Shaping a minibinder against a plant ribosomal protein

How does a small protein hold a surface that mixes flexible, positively charged lysines, greasy side chains and an exposed strand of backbone? Each calls for a different kind of partner, and this site on a green plant ribosomal protein presents all three. Every structure and binding effect described here is predicted by computation, and none has been measured.

The target sequence: MKVCMLGDAQHVEEAEKMGLDYMDVEALKKMNKNKKLVKKLAKKYHAFLASETIIKKIPRLLGPGLNKAGKFPTLVTHQEFLESKVNETKSTVKFQLKKVLCMGVAVGNLSMCRGP

The starting binder, 94 residues long: DEVIKRLEEYLKSEGVLSEKRIKLVLKVFEEILKLVKKFIKEEGIDFDFDKAELFFDVGPNYVVVLIIYKGNVLSFAFEFLNDNGIEVFLQLNP

Structure prediction before any mutation:
Amino acid sequence: MKVCMLGDAQHVEEAEKMGLDYMDVEALKKMNKNKKLVKKLAKKYHAFLASETIIKKIPRLLGPGLNKAGKFPTLVTHQEFLESKVNETKSTVKFQLKKVLCMGVAVGNLSMCRGP
Amino acid sequence: DEVIKRLEEYLKSEGVLSEKRIKLVLKVFEEILKLVKKFIKEEGIDFDFDKAELFFDVGPNYVVVLIIYKGNVLSFAFEFLNDNGIEVFLQLNP
């Protein structure tokens, strides 16, 4: 299972020490919401972790790409040990819902899509 | 209710989406949020929407809503199929 840390300076340092792949805010900015780059990032890793300050910025830095892949990051606080969180993530089943809703006003779009 | 209101204000202030698309995503978000709140309550997950932090993003064809409370992360991505249809990607990371 391959995990990537989207980290602030402290978490990047911790990731380097334990040999965990990481990206800082500057690397995320370079993606510039590029759909191809974000999709490639999402495919490269099974799961993502993010620092509190970084996770707040993910929507603006990456857009919807990680959500669309079902891999939106899990939050890691500075009170948590990064190694423990990585191990927890490797063993945890995530709750995810992906749903296509056609909310057209009683027209053909509703006939094309079904959801709960 | 406050989450919906804040998203509406944000979407209108950004000026990216048409009024029709704003109405569509708000309607869909309200419906899905009701289901999510019911799920959270039934599962006993500690999530207070009145105290949660909210973060938004909008582009020509999408809306992202991020709601965070005590390390619990609830994320929505809405992608328009057209002016009358929308895909929703929902994830709850405890």

The binder's fourth strand pairs with a target strand, its sheet faces the target's helices and a loop, and its second helix lies over nonpolar side chains. Each step edits the template, meaning the best design so far. Residues belong to the binder unless marked as the target's.

F39, in the second helix, rests against target F95. After F39->Y, how does the binder compare with the template? It is predicted to bind comparably, and the template stays. The tyrosine makes no lasting contact, which suggests that this ring contact contributes little at this stage.

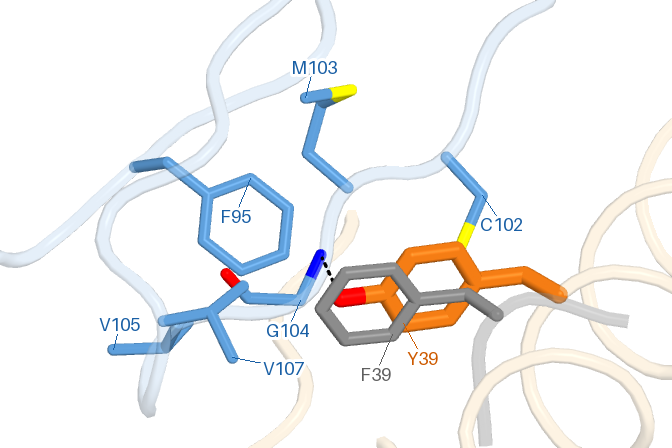
F39->Y near target F95, with the old side chain gray, the new one orange and target residues blue. Only one of the repeated predictions is pictured each time, with dashes for its possible hydrogen bonds; the discussion ignores those that don't recur across predictions.

In the first strand, F55 touches target K56. In the fourth, L90 pairs with target L97, and Q91 hydrogen-bonds to the backbone of target K71 and F72. Where should F55->W + L90->Y + Q91->T rank? Far below the template in predicted binding. All three new side chains find contacts, but the binder shifts and those hydrogen bonds disappear. Their loss is a plausible cause, though no single edit can be blamed.

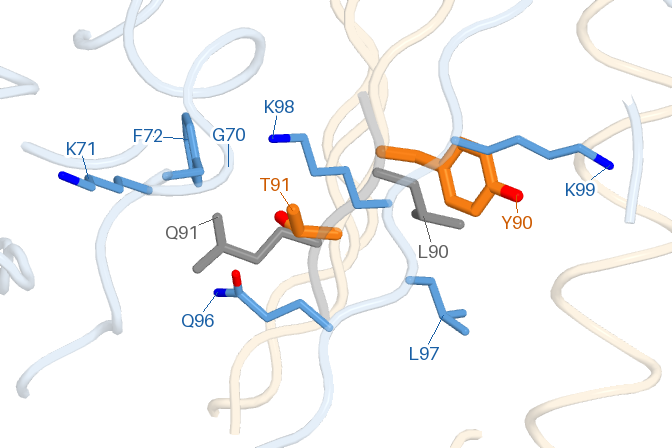
Q91->T and L90->Y beside target K71, F72, Q96 and L97.

L24 in the second helix grazes target M103. In the third strand, F76 grazes target N67 and E79 forms a salt bridge with target K68. If we were choosing a variant to order, would L24->V + F76->S + E79->N bind better or worse? Far worse, by prediction, with no reliable bound arrangement. Removing the charge pair may hurt, and shrinking two nonpolar residues may weaken the binder's own fold.

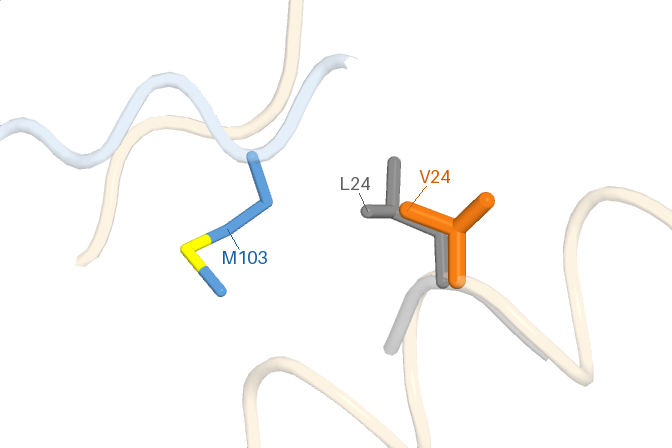
L24->V near target M103, with the variant laid onto the template's pose.

Return to F55, lying against target K56. Does F55->Y reduce the binder's hold? No, the modelled hold is about the same, and the edit is not kept. Tyrosine still meets that lysine, while K27 gains contact with target M103 and E53 loses its salt bridge to target K56. These changes may offset each other.

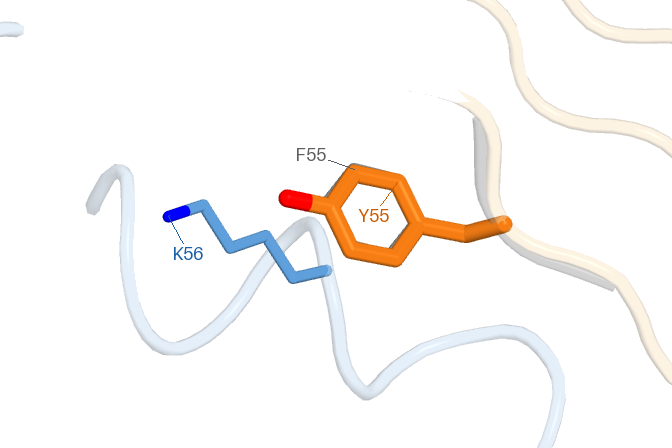
F55->Y beside target K56.

L66, S75 and Q91, on three different strands, all touch target F72. L66 also meets target P59, S75 hydrogen-bonds to target N67, and Q91 bonds to the target loop's backbone. Is L66->I + S75->L + Q91->G a weaker or stronger partner? Much weaker, the prediction says, and it cannot be placed with confidence. Losing two hydrogen-bonding side chains from one patch is a likely reason.

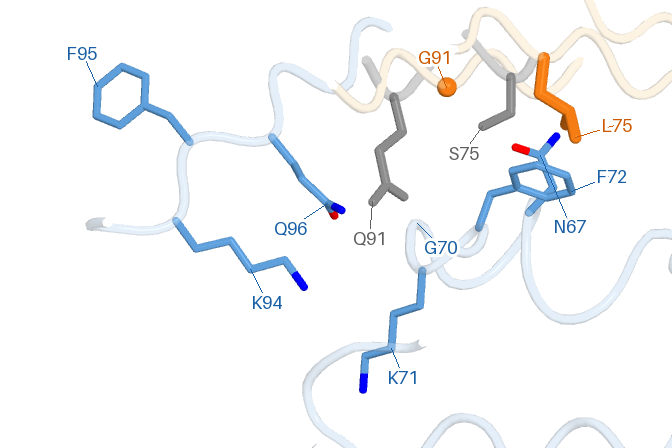
Q91->G and S75->L with target N67, K71 and F72.

Y62, in the second strand, hydrogen-bonds to target K33 and covers target G63 and P64. Following Y62->W, how does binding compare? It is predicted to be worse. Tryptophan touches all three residues, but the hydrogen bond goes and the binder shifts. The larger ring, lacking tyrosine's hydroxyl, seems a poorer fit.

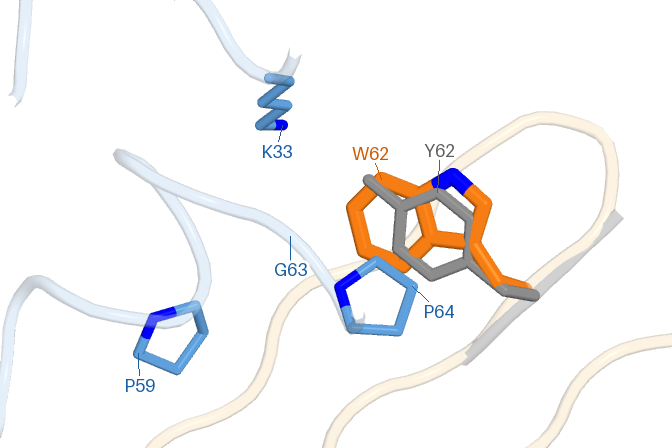
Y62->W among target K33, G63 and P64.

D57, in the first strand, forms a salt bridge with target K33 and touches target P59 and R60. How should D57->Y rank? Level with the template in computed binding, so aspartate stays. Tyrosine keeps the packing and bonds to the backbone of target K56, perhaps compensating for the loss of both the salt bridge and Y62's bond to target K33.

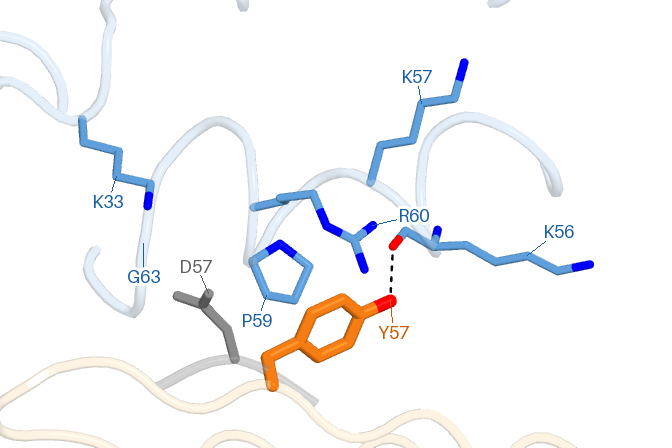
D57->Y near target K33, K56, P59 and R60.

E87, in the fourth strand, only brushes target K99 and V100. Would E87->M be a better or worse binder to order? Worse; predicted binding drops. The binder shifts, and methionine just reaches target M103. Such faint contacts explain little, although a negative charge may be useful near so many target lysines.

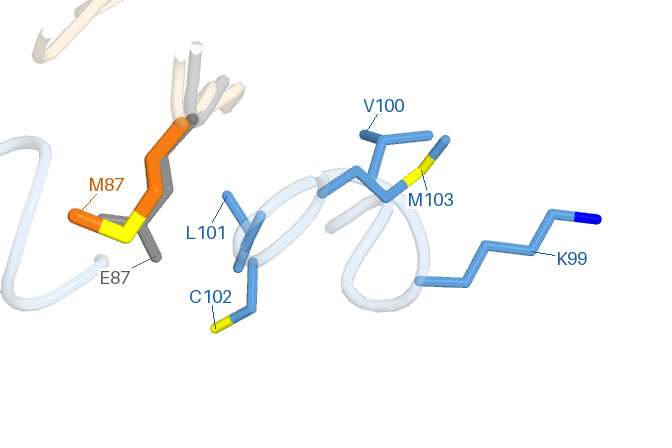
E87->M beside target K99, V100 and M103.

F55 touches target K56, L90 pairs with and leans on target L97, and the terminal P94 grazes target T74. Does F55->Y + L90->I + P94->N loosen the hold? No, the predicted hold becomes firmer, and this becomes the template. Y55 keeps its contact, I90 keeps its pairing and adds target F95, and N94 makes a backbone hydrogen bond with target T92. Isoleucine suits strands, and replacing proline frees a backbone NH, so the pairing plausibly extends. Since F55->Y alone changes little, the other edits are likelier contributors, but neither is tested alone.

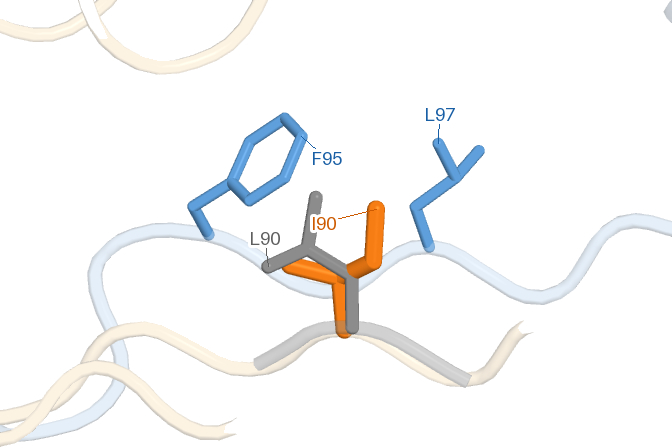
L90->I against target F95 and L97.

L81, in the third strand, brushes target V100. Q91 bonds to the backbone of target F72, while nearby N93 bonds to target T74 and the backbone of target F72 and P73. Is L81->V + Q91->E + N93->L a stronger or weaker partner? Weaker, it appears from the model. V81 loses contact, E91 keeps its bond, and L93 merely rests on target F72. The missing asparagine bonds are a reasonable suspect.

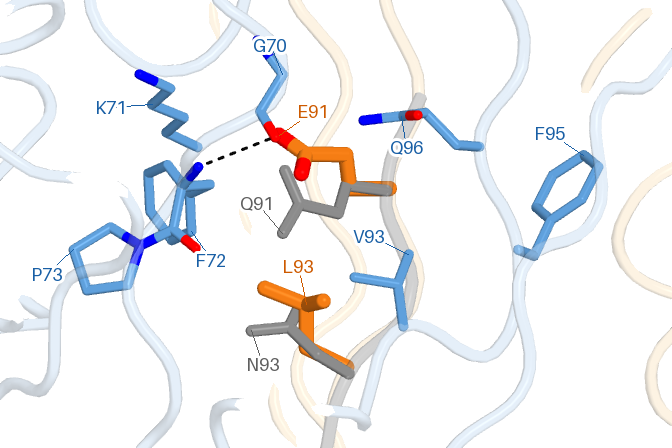
Q91->E and N93->L near target G70, F72 and P73.

F76 grazes target N67, F89 in the fourth strand lies against target N67, K68 and K98, and N93 bonds to the target loop. How does F76->Y + F89->Q + N93->Y compare with the template? Its predicted binding is far worse. Y76 remains peripheral, Q89 bonds to the backbone of target N67 but leaves target K68, and Y93 keeps only the bond to target F72. New contacts elsewhere apparently cannot make up for these losses.

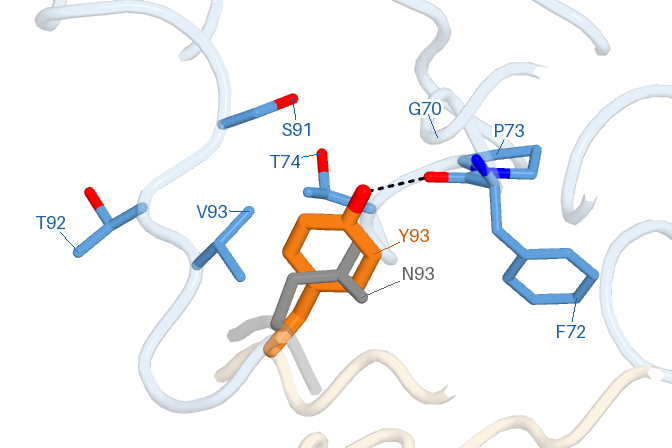
N93->Y beside target F72, P73 and T74.

V64, in the second strand, sits against target P59 and P64. Where does V64->S rank? Below the template in modelled binding. Serine retains only target P59, and a small polar group probably matches two nonpolar proline rings less well than valine does.

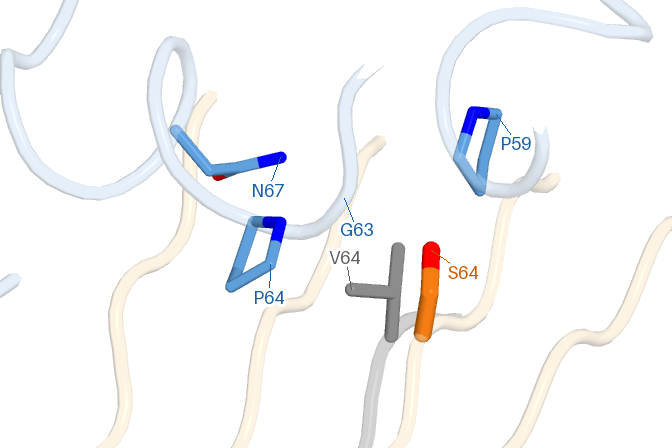
V64->S near target P59 and P64.

Now take N93 alone, with its bonds to target F72, P73 and T74. Before ordering N93->V, should we expect better or worse binding? Far worse; predicted binding falls steeply. Valine's side chain cannot hydrogen-bond and only skims those residues. This points to the amide as important, and fits both earlier variants that replace it.

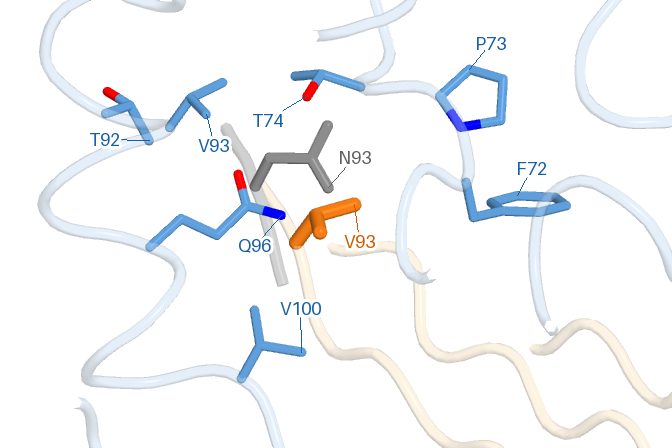
N93->V with target F72, P73 and T74.

E53, in the first strand, sits near the like-charged target E52. L81 brushes target V100, and L92 in the fourth strand pairs with target K94 and F95. Does E53->I + L81->F + L92->M reduce the hold? Yes, the predicted hold is greatly reduced. Yet I53 removes the charge clash, F81 settles against target V100, and M92 preserves the pairing. The contacts do not explain this result.

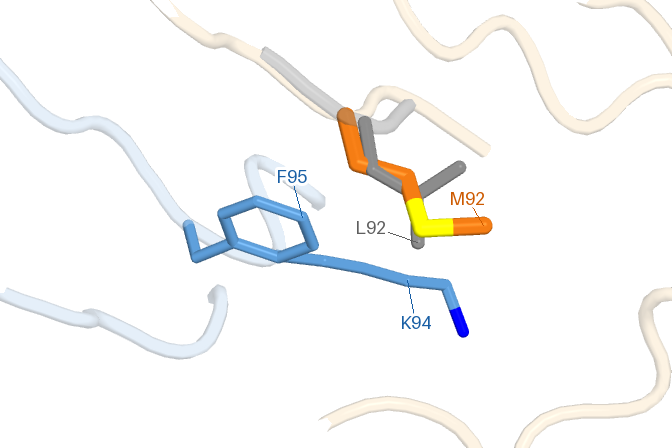
L92->M beside target K94 and F95.

F89 spans target N67, K68 and K98. Is F89->P a weaker or stronger partner? Weaker, according to the prediction. Proline reaches only target N67. It gives up the broad ring that lies against both lysines, and it may also distort the pairing strand.

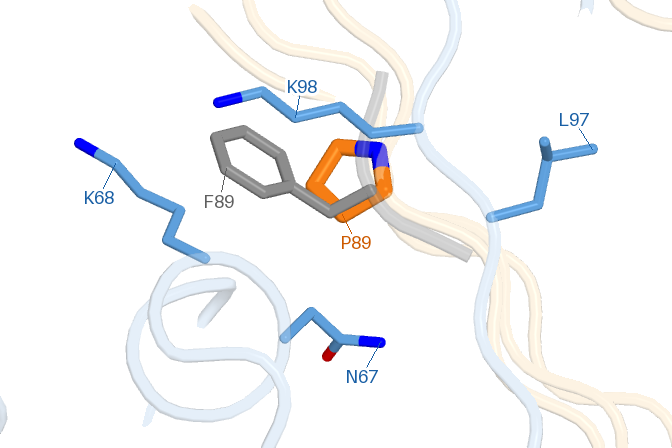
F89->P among target N67, K68 and K98.

I32, in the second helix, touches target L110 in the current template. Following I32->L, how does binding compare? It is predicted to be better, and the edit is kept. Leucine itself only grazes target L101, but V36 gains contact with target F95. The benefit may be indirect, arising from how the helix settles.

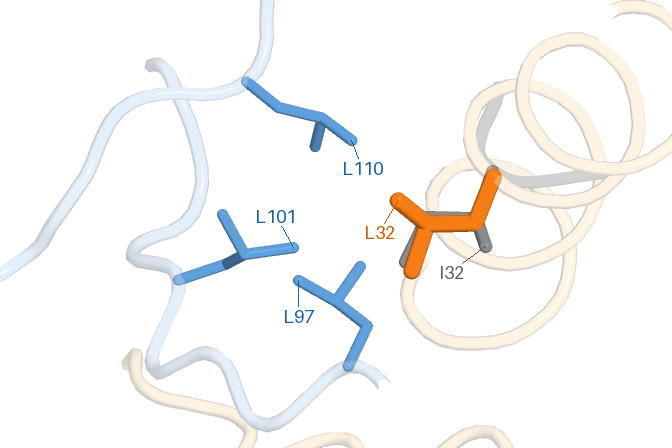
I32->L near target L97, L101 and L110.

The best design carries I32->L + F55->Y + L90->I + P94->N. It is predicted to bind far better than the start, with a confidently modelled interface.

Its sequence: DEVIKRLEEYLKSEGVLSEKRIKLVLKVFEELLKLVKKFIKEEGIDFDFDKAELYFDVGPNYVVVLIIYKGNVLSFAFEFLNDNGIEVFIQLNN

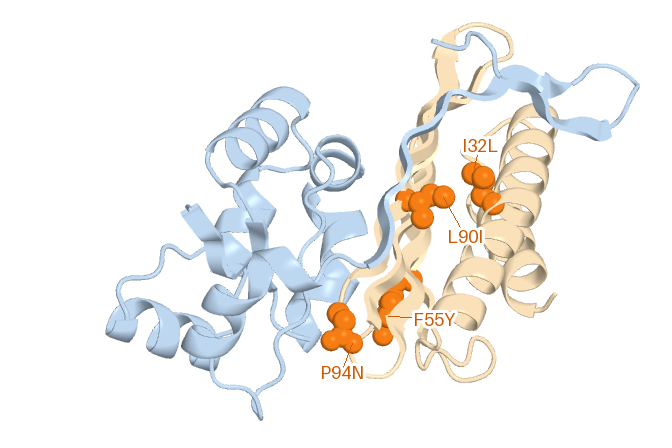
The final complex, with the target pale blue, the binder pale orange and side chains that differ from the start as orange spheres.

What, then, does this target want? The predictions favor backbone pairing along binder positions 84 to 94, with isoleucine at 90 and asparagine at 94 succeeding in combination. They favor side chains that hydrogen-bond to the loop around target F72, most clearly N93 and probably Q91. Across the sheet, they favor nonpolar V64 against the target's prolines, Y62 with its hydroxyl toward target K33, and the ring of F89 against the target's lysines. Acidic residues also suit those lysines: in the final model, E79 pairs with target K68 and E87 with target K98. The second helix offers a nonpolar face, with leucine preferred over isoleucine at 32.

Tyrosine is tolerated at 39, 55 and 57. The predictions argue against proline within the pairing strand, serine at 64, tryptophan at 62, methionine at 87 and, especially, trading the amide at 93 for a greasy side chain.